Engineer: The site on this cupin domain-containing protein from Hyphobacterium is mostly loop, with aromatic rings lying among charged and polar groups. How does a helical minibinder cover the rings while satisfying their polar neighbours?

The target is: MKTKVSITEKHALFDERWSPKIIAGLDNYDVKIAKVEGEFVWHKHDDEDEFFLVTKGRLRLELEARDDVVLDEGEIYVVPAGLQHRPVALPYAEIMMIERRGVVNTGDAGHERAVIAKRL

The starting binder is: MEEAIKELERKFLEAVGGMPEEQKELMLEALGNYLAFIDKNSENPELTRAAILQFFLNSARSIRTLEQAEKFAAFAKGNLEFAKKRANQ

A model of the two together, with the target as the first chain:
């Protein structure tokens, strides 16, 4: 059964940076939150779009062959499947992501789905 | 920051220490390559090291099979190759 979730209360449960936590499910997608600081690594997801929402602070999404996208609190961006990107917190952000639940594709390169997130 | 990085390194080594040897080797090689790149190419290597260590730690805690370790290592290698190419432009 799905229940109301407080993003603020869930953020109080962890301190790790760059460690997404699942806070809800939506069909075959996981709704995740993370605390982020500094810069991450370039990466892409071959078979899925990746949704970003900033709930606190500011995030820059560096994109392959496109202008950077800067997200302030309350703003979203969807990185299309196959597009290399690098998230950079400016200097700290709390974000929400929506991604397909741990689907493993055994066909082509770039198949690793990100870290299996801990459910809160 | 230095203490946070040391703690993340300790946790990662603990997480991979329980893995079968093939899985452990894949994880250590992938991390070592990333850290060498970050140390040479990042404007803020301490924060980026912390981010990468946390990512690898989460991965190590979630990996249960050789297939999963191989997929993660390939993912990490592909992303690192892209980052190296971009740094050389």
């Amino acid at each position: 059964m799905k229940t109301k979730v407080s993003i603020t209360e869930k953020h109080a449960l962890f301190d790790e940076r760059w460690s997404p936590k699942i806070i809800a499910g939506l069909d075959n997608y996981d709704v995740k939150i993370a605390k982020v600081e500094g810069e991450f690594v370039w990466h892409k997801h071959d078979d899925e779009d990746e949704f970003f929402l900033v709930t606190k602070g500011r995030l820059r999404l560096e994109l392959e062959a496109r202008d950077d996208v800067v997200l302030d609190e309350g703003e979203i961006y969807v990185v299309p499947a196959g597009l290399q990107h690098r998230p950079v917190a400016l200097p700290y952000a709390e974000i929400m992501m929506i991604e397909r639940r741990g689907v493993v594709n055994t066909g082509d390169a770039g198949h690793e789905r990100a870290v299996i997130a801990k459910r809160l | 920051m230095e203490e946070a990085i040391k703690e993340l390194e300790r946790k990662f080594l603990e997480a991979v220490g329980g893995m079968p040897e093939e899985q452990k080797e894949l994880m250590l090689e992938a991390l070592g390559n990333y850290l060498a790149f970050i140390d040479k190419n990042s404007e803020n290597p301490e924060l980026t090291r912390a981010a990468i260590l946390q990512f690898f730690l989460n991965s190590a805690r979630s990996i249960r099979t050789l297939e999963q370790a191989e997929k993660f290592a390939a993912f990490a290698k592909g992303n690192l190759e892209f980052a190296k190419k971009r740094a050389n432009q």

Analyst: Every structure and binding verdict here comes from computation, not measurement. Initially, the binder's third helix lies along target W18, S19 and E37 to V41, while its fourth meets W42 and H43.

Engineer: Would the F82->R candidate be expected to lose grip on the target?

Analyst: Yes, its predicted grip loosens sharply. Binder F82, on the fourth helix, rests against target W42, E64 and Q84. Arginine could in principle pair with E64, but no reliable binding arrangement emerges, suggesting that the ring matters more.

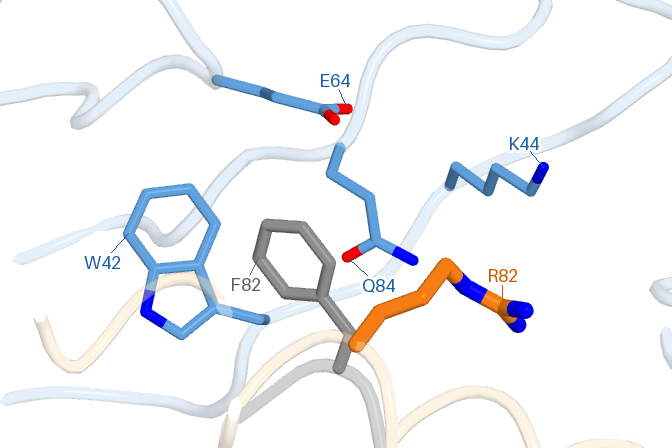
F82->R overlaid on the earlier pose near target W42, K44, E64 and Q84, with the old side chain gray, the new orange and target residues blue. These views use one predicted model apiece and draw its polar contacts as dashes; the text follows the consensus of the predictions, so the two can differ.

Engineer: Is L47->V/A51->V/N79->L/F82->N predicted to be beneficial, detrimental or neutral?

Analyst: Strongly detrimental. Binder L47 touches target E37 and G38, A51 meets W18, and N79 and F82 both contact W42. With all four changed, the docking becomes uncertain, and no single substitution can be blamed.

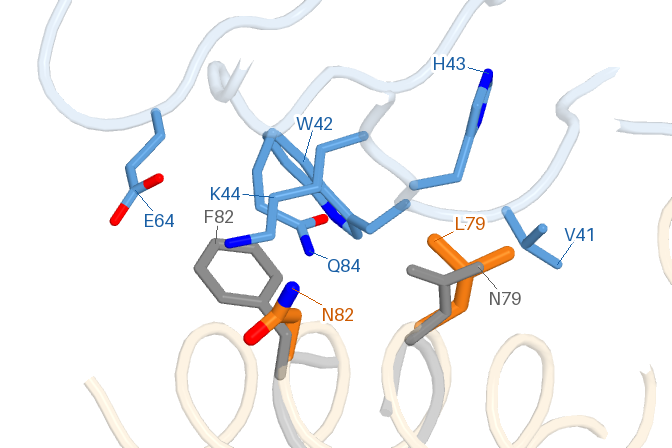
N79->L/F82->N overlaid on the earlier pose near target W42, H43 and Q84.

Engineer: Does F82->S weaken the modelled interaction?

Analyst: Yes, greatly. The binder has no dependable placement. Serine is probably too small and polar to replace a ring lying against target W42.

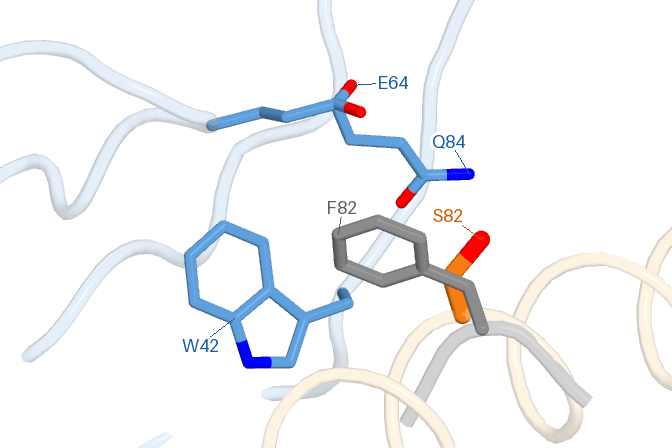
F82->S overlaid on the earlier pose near target W42, E64 and Q84.

Engineer: Which is predicted to bind more tightly, Y34->T or the starting design?

Analyst: Y34->T, which becomes the best design so far. The tyrosine, on the second helix, leans on target V41; threonine makes no lasting contact. The binder shifts, bringing its I38 onto V41, A51 onto F40 and A83 onto W42, while its F75 draws back from H43. Removing bulk may let the helices seat better.

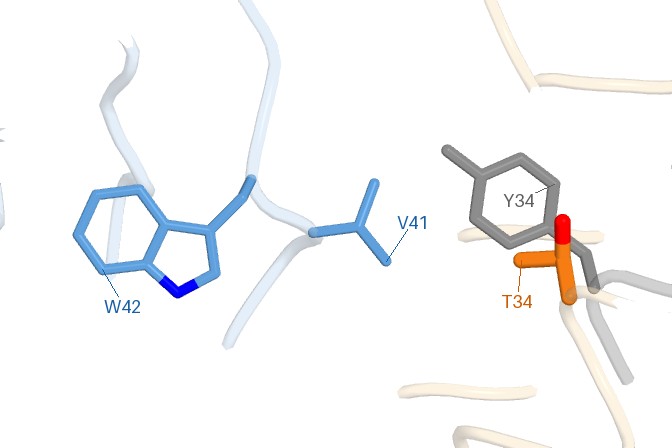
Y34->T near target V41 and W42.

Engineer: Would N58->D loosen the predicted grip?

Analyst: No, it tightens, and the substitution is carried forward. Both side chains hydrogen-bond to target S19 from the third helix. A charged carboxylate may accept that bond more strongly, though the contact itself is unchanged.

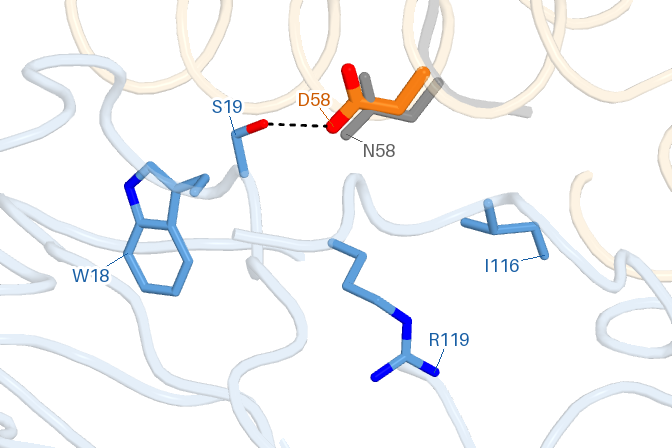
N58->D near target W18, S19, I116 and R119.

Engineer: What label does the prediction give K71->L?

Analyst: Detrimental, by a wide margin. Binder K71, on the fourth helix, lies against target A109, and with leucine the complex is no longer convincingly defined. Lysine's reach or charge may matter, but that modest contact does not explain so large a loss.

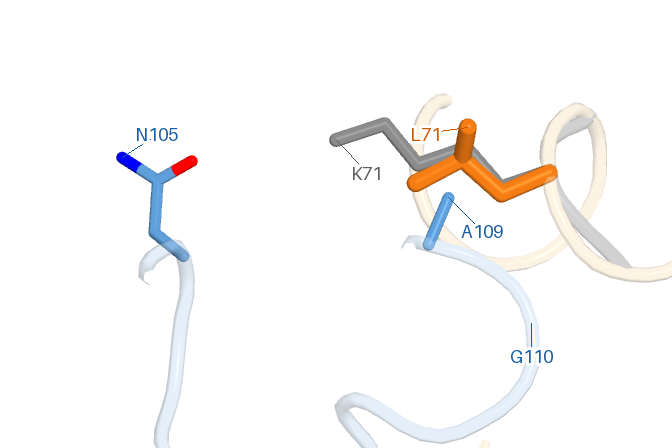
K71->L overlaid on the earlier pose near target N105, A109 and G110.

Engineer: Is E43->L expected to weaken the interaction?

Analyst: Yes, it weakens it. Binder E43, in a loop, sits near the like charge of target E39. Leucine removes that repulsion but only grazes E39 and R60, and the binder moves. Its T48 gains a hydrogen bond to the E39 backbone, and F55 and F75 reach V41, but I38 leaves V41, L47 leaves G38 and A51 leaves F40. The new seating apparently costs more than it gains.

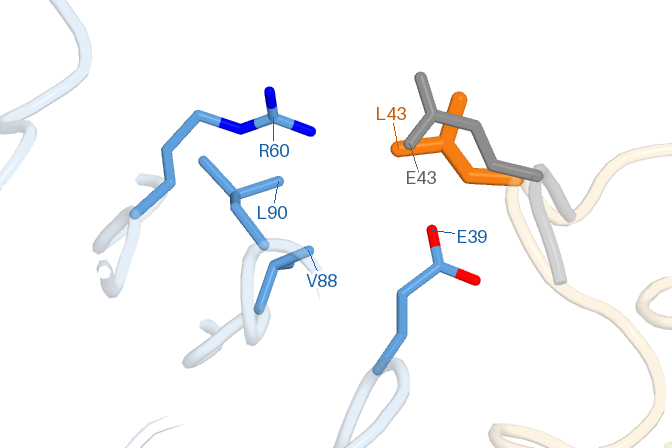
E43->L near target E39, R60, V88 and L90, with the old binder overlaid on the new pose.

Engineer: Between F82->L and the best design so far, which has the tighter predicted binding?

Analyst: The best design so far, by a long way. Leucine is hydrophobic, yet gives no trustworthy fit. The patch at target W42, E64 and Q84 seems to need a flat aromatic face.

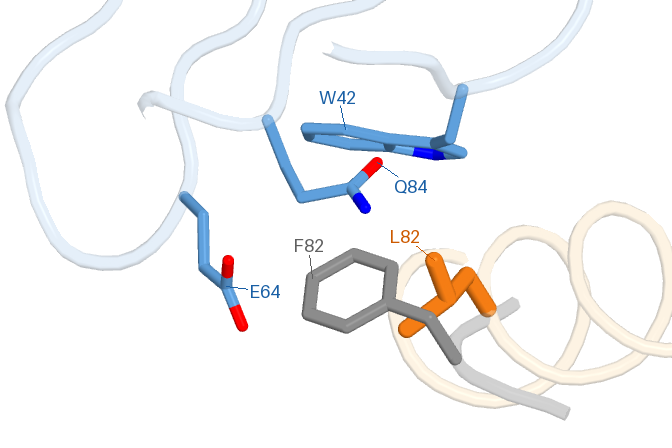
F82->L near target W42, E64 and Q84.

Engineer: Would L47->V/Q68->R/F82->Y/A83->Y be expected to lose grip?

Analyst: Yes, severely, and its position becomes unclear. Binder L47 shortens beside target E37 and G38, while Q68, which only brushes E112 and R113, gains a charge. Tyrosines at both 82 and 83 might crowd target W42, but this combination cannot show whether F82->Y alone is tolerated.

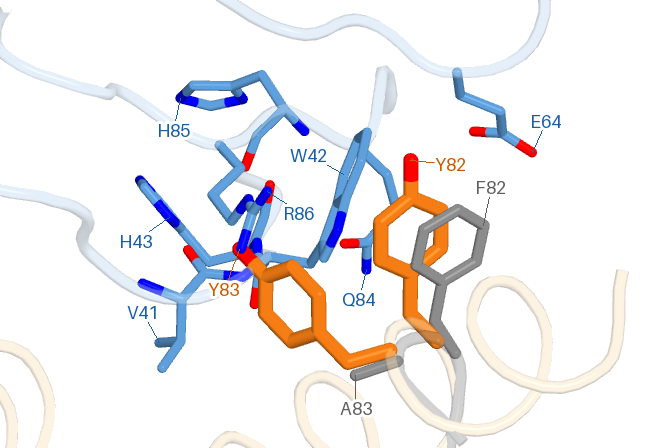
F82->Y/A83->Y overlaid on the earlier pose near target W42, E64 and Q84.

Engineer: How is I38->A/F55->Y/E67->N/F82->Q classed in the prediction?

Analyst: As heavily detrimental, with no credible docking. Binder I38 covers target V41, F55 meets F40, and E67 has no stable partner. Losing the F82 ring could suffice, judging by the single substitutions there, so the others remain unresolved.

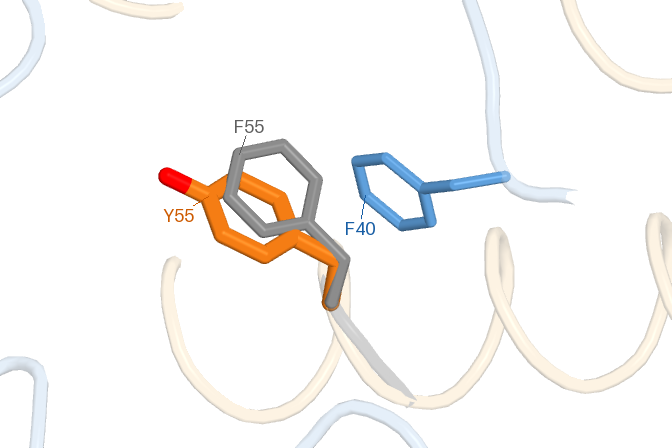
F55->Y overlaid on the earlier pose near target F40.

Engineer: Does N79->A weaken the computed interaction?

Analyst: Yes, drastically. Binder N79 nestles against target H43 and hydrogen-bonds to Q84 and the backbone of K44. Alanine's methyl can make neither bond, and no settled complex appears. The amide probably anchors the fourth helix.

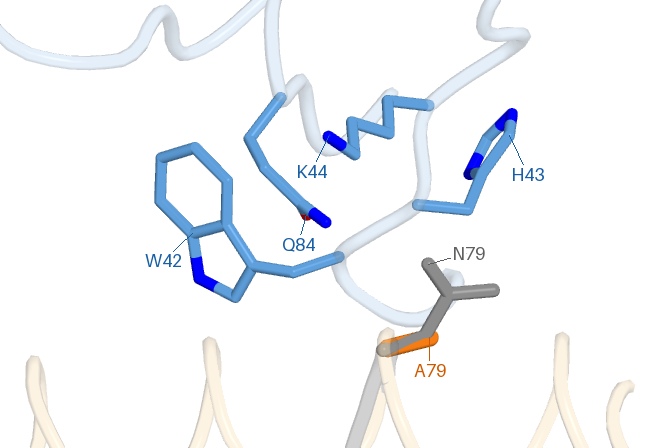
N79->A overlaid on the earlier pose near target W42, H43, K44 and Q84.

Engineer: Which should bind more tightly in the model, K40->A/S42->A/F75->S/R86->K or the best design so far?

Analyst: The candidate, and all four substitutions are kept. Binder position 40 has no persistent contact either way, A42 gives up serine's hydrogen bond to target E39, S75 drops a glancing touch on H43 and K44, and K86 stays against W42. Binder L47 also leaves G38, and S62 loses a hydrogen bond to the I116 backbone. These contacts do not explain the gain, and no one substitution earns the credit.

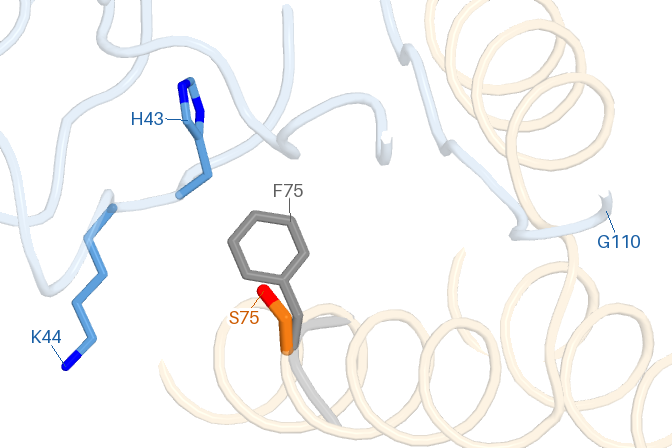
F75->S near target H43, K44 and G110.

Engineer: Would the modelled grip slacken with I52->V/Q54->E/F55->V/S62->V?

Analyst: Yes, greatly. On the third helix, V52 loses target F40 and scarcely reaches V41. E54 leaves E16, perhaps repelled, and only skims S19. V55 still meets F40, while V62 trades V115 and I116 for V104. The binder shifts, breaking its hydrogen bonds from T48 to E39 and D58 to S19. Reduced hydrophobic bulk and added charge may both contribute.

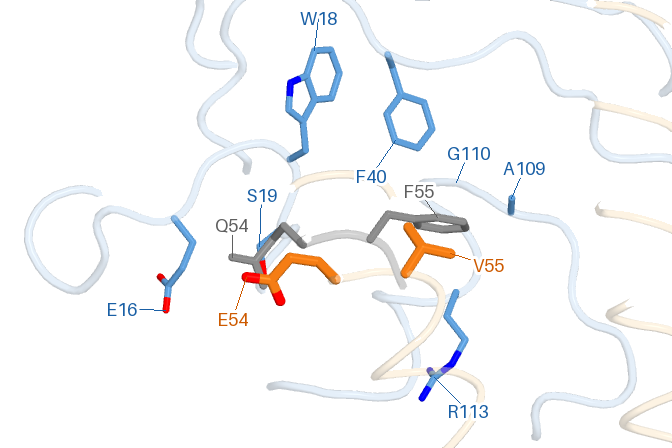
Q54->E/F55->V near target E16, W18, S19 and F40.

Engineer: Beneficial, detrimental or neutral: what is predicted for A51->W?

Analyst: Detrimental. Binder A51 fits against target W18 and F40. Tryptophan keeps those and spreads across V36 to E39 and P87, while binder A50 and Q54 reach W18 and L47 regains G38. However, Q54 leaves E16 and the D58 bond to S19 breaks. The large ring may wedge the helix away from its polar partners.

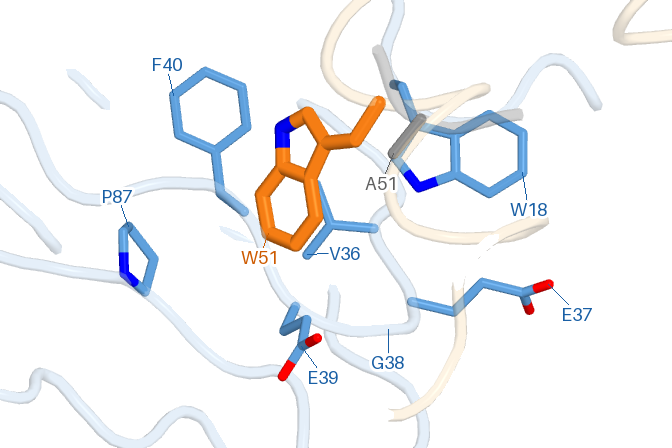
A51->W near target W18, V36 to F40, and P87.

Engineer: Is the interaction predicted to weaken with L47->Y/A51->Q/Q54->R/D58->A?

Analyst: Yes, very much, leaving the binding mode in doubt. The third helix gains bulk facing target E37, W18 and F40, takes a positive charge by E16, and loses the side chain that bonds to S19. Their effects cannot be separated.

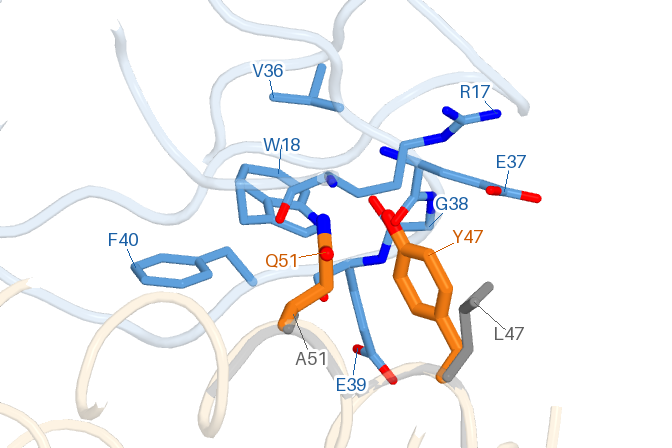
L47->Y/A51->Q overlaid on the earlier pose near target W18, E37 and F40.

Engineer: Which has the tighter expected binding, A42->P/E46->D/I52->Y/Q54->R or the best design so far?

Analyst: The best design so far, by a large margin. Binder P42 loses a faint contact with target E39, and position 46 stays unengaged. Y52 adds H43 to F40 and V41, while R54 exchanges E16 and S19 for light touches on R17, W18 and I116. The binder slides, gaining contacts at V41, F40 and P20, but its I38 leaves V41, L47 leaves E37, and the E43 backbone bond to E39 disappears. The larger side chains may force that move.

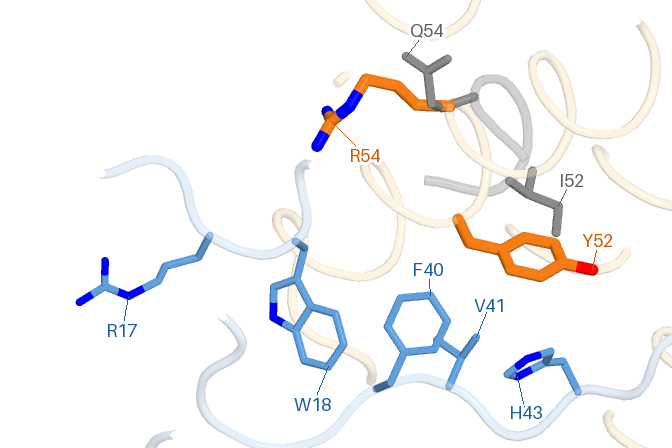
I52->Y/Q54->R near target R17, W18, F40, V41 and H43, with the old binder overlaid on the new pose.

Engineer: Which design comes out best overall?

Analyst: The one carrying Y34->T/K40->A/S42->A/N58->D/F75->S/R86->K. Its interface is confidently modelled, and its predicted binding is far better than the starting design's.

Its sequence is: MEEAIKELERKFLEAVGGMPEEQKELMLEALGNTLAFIDANAENPELTRAAILQFFLDSARSIRTLEQAEKFAASAKGNLEFAKKKANQ

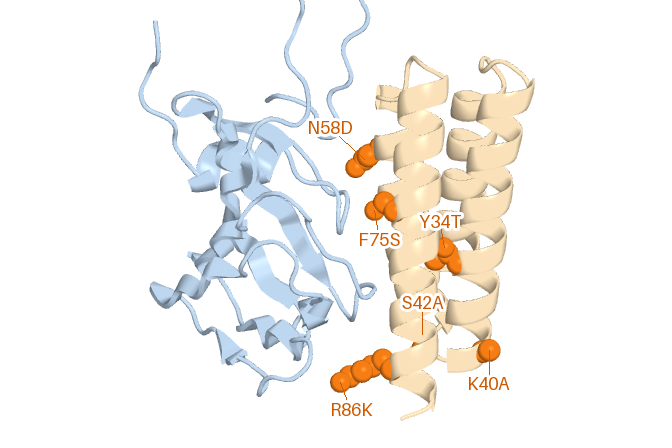
The final complex, with the target pale blue, the binder pale orange and side chains that differ from the start as orange spheres.

Engineer: What does this target want from a binder?

Analyst: The predictions favor phenylalanine at binder 82 against target W42, asparagine at 79 bonding to Q84, and aspartate at 58 bonding to S19. They prefer threonine to tyrosine at 34 and a small residue at 51, beside W18 and F40. Hydrophobic I38, I52 and F55 cover target F40 and V41, while T48 and the binder's loop backbone bond to E39, although those roles are not tested singly. The predictions disfavor arginine, serine or leucine at 82, alanine at 79, leucine in place of E43 or K71, and bulk that adds contact at the expense of existing hydrogen bonds.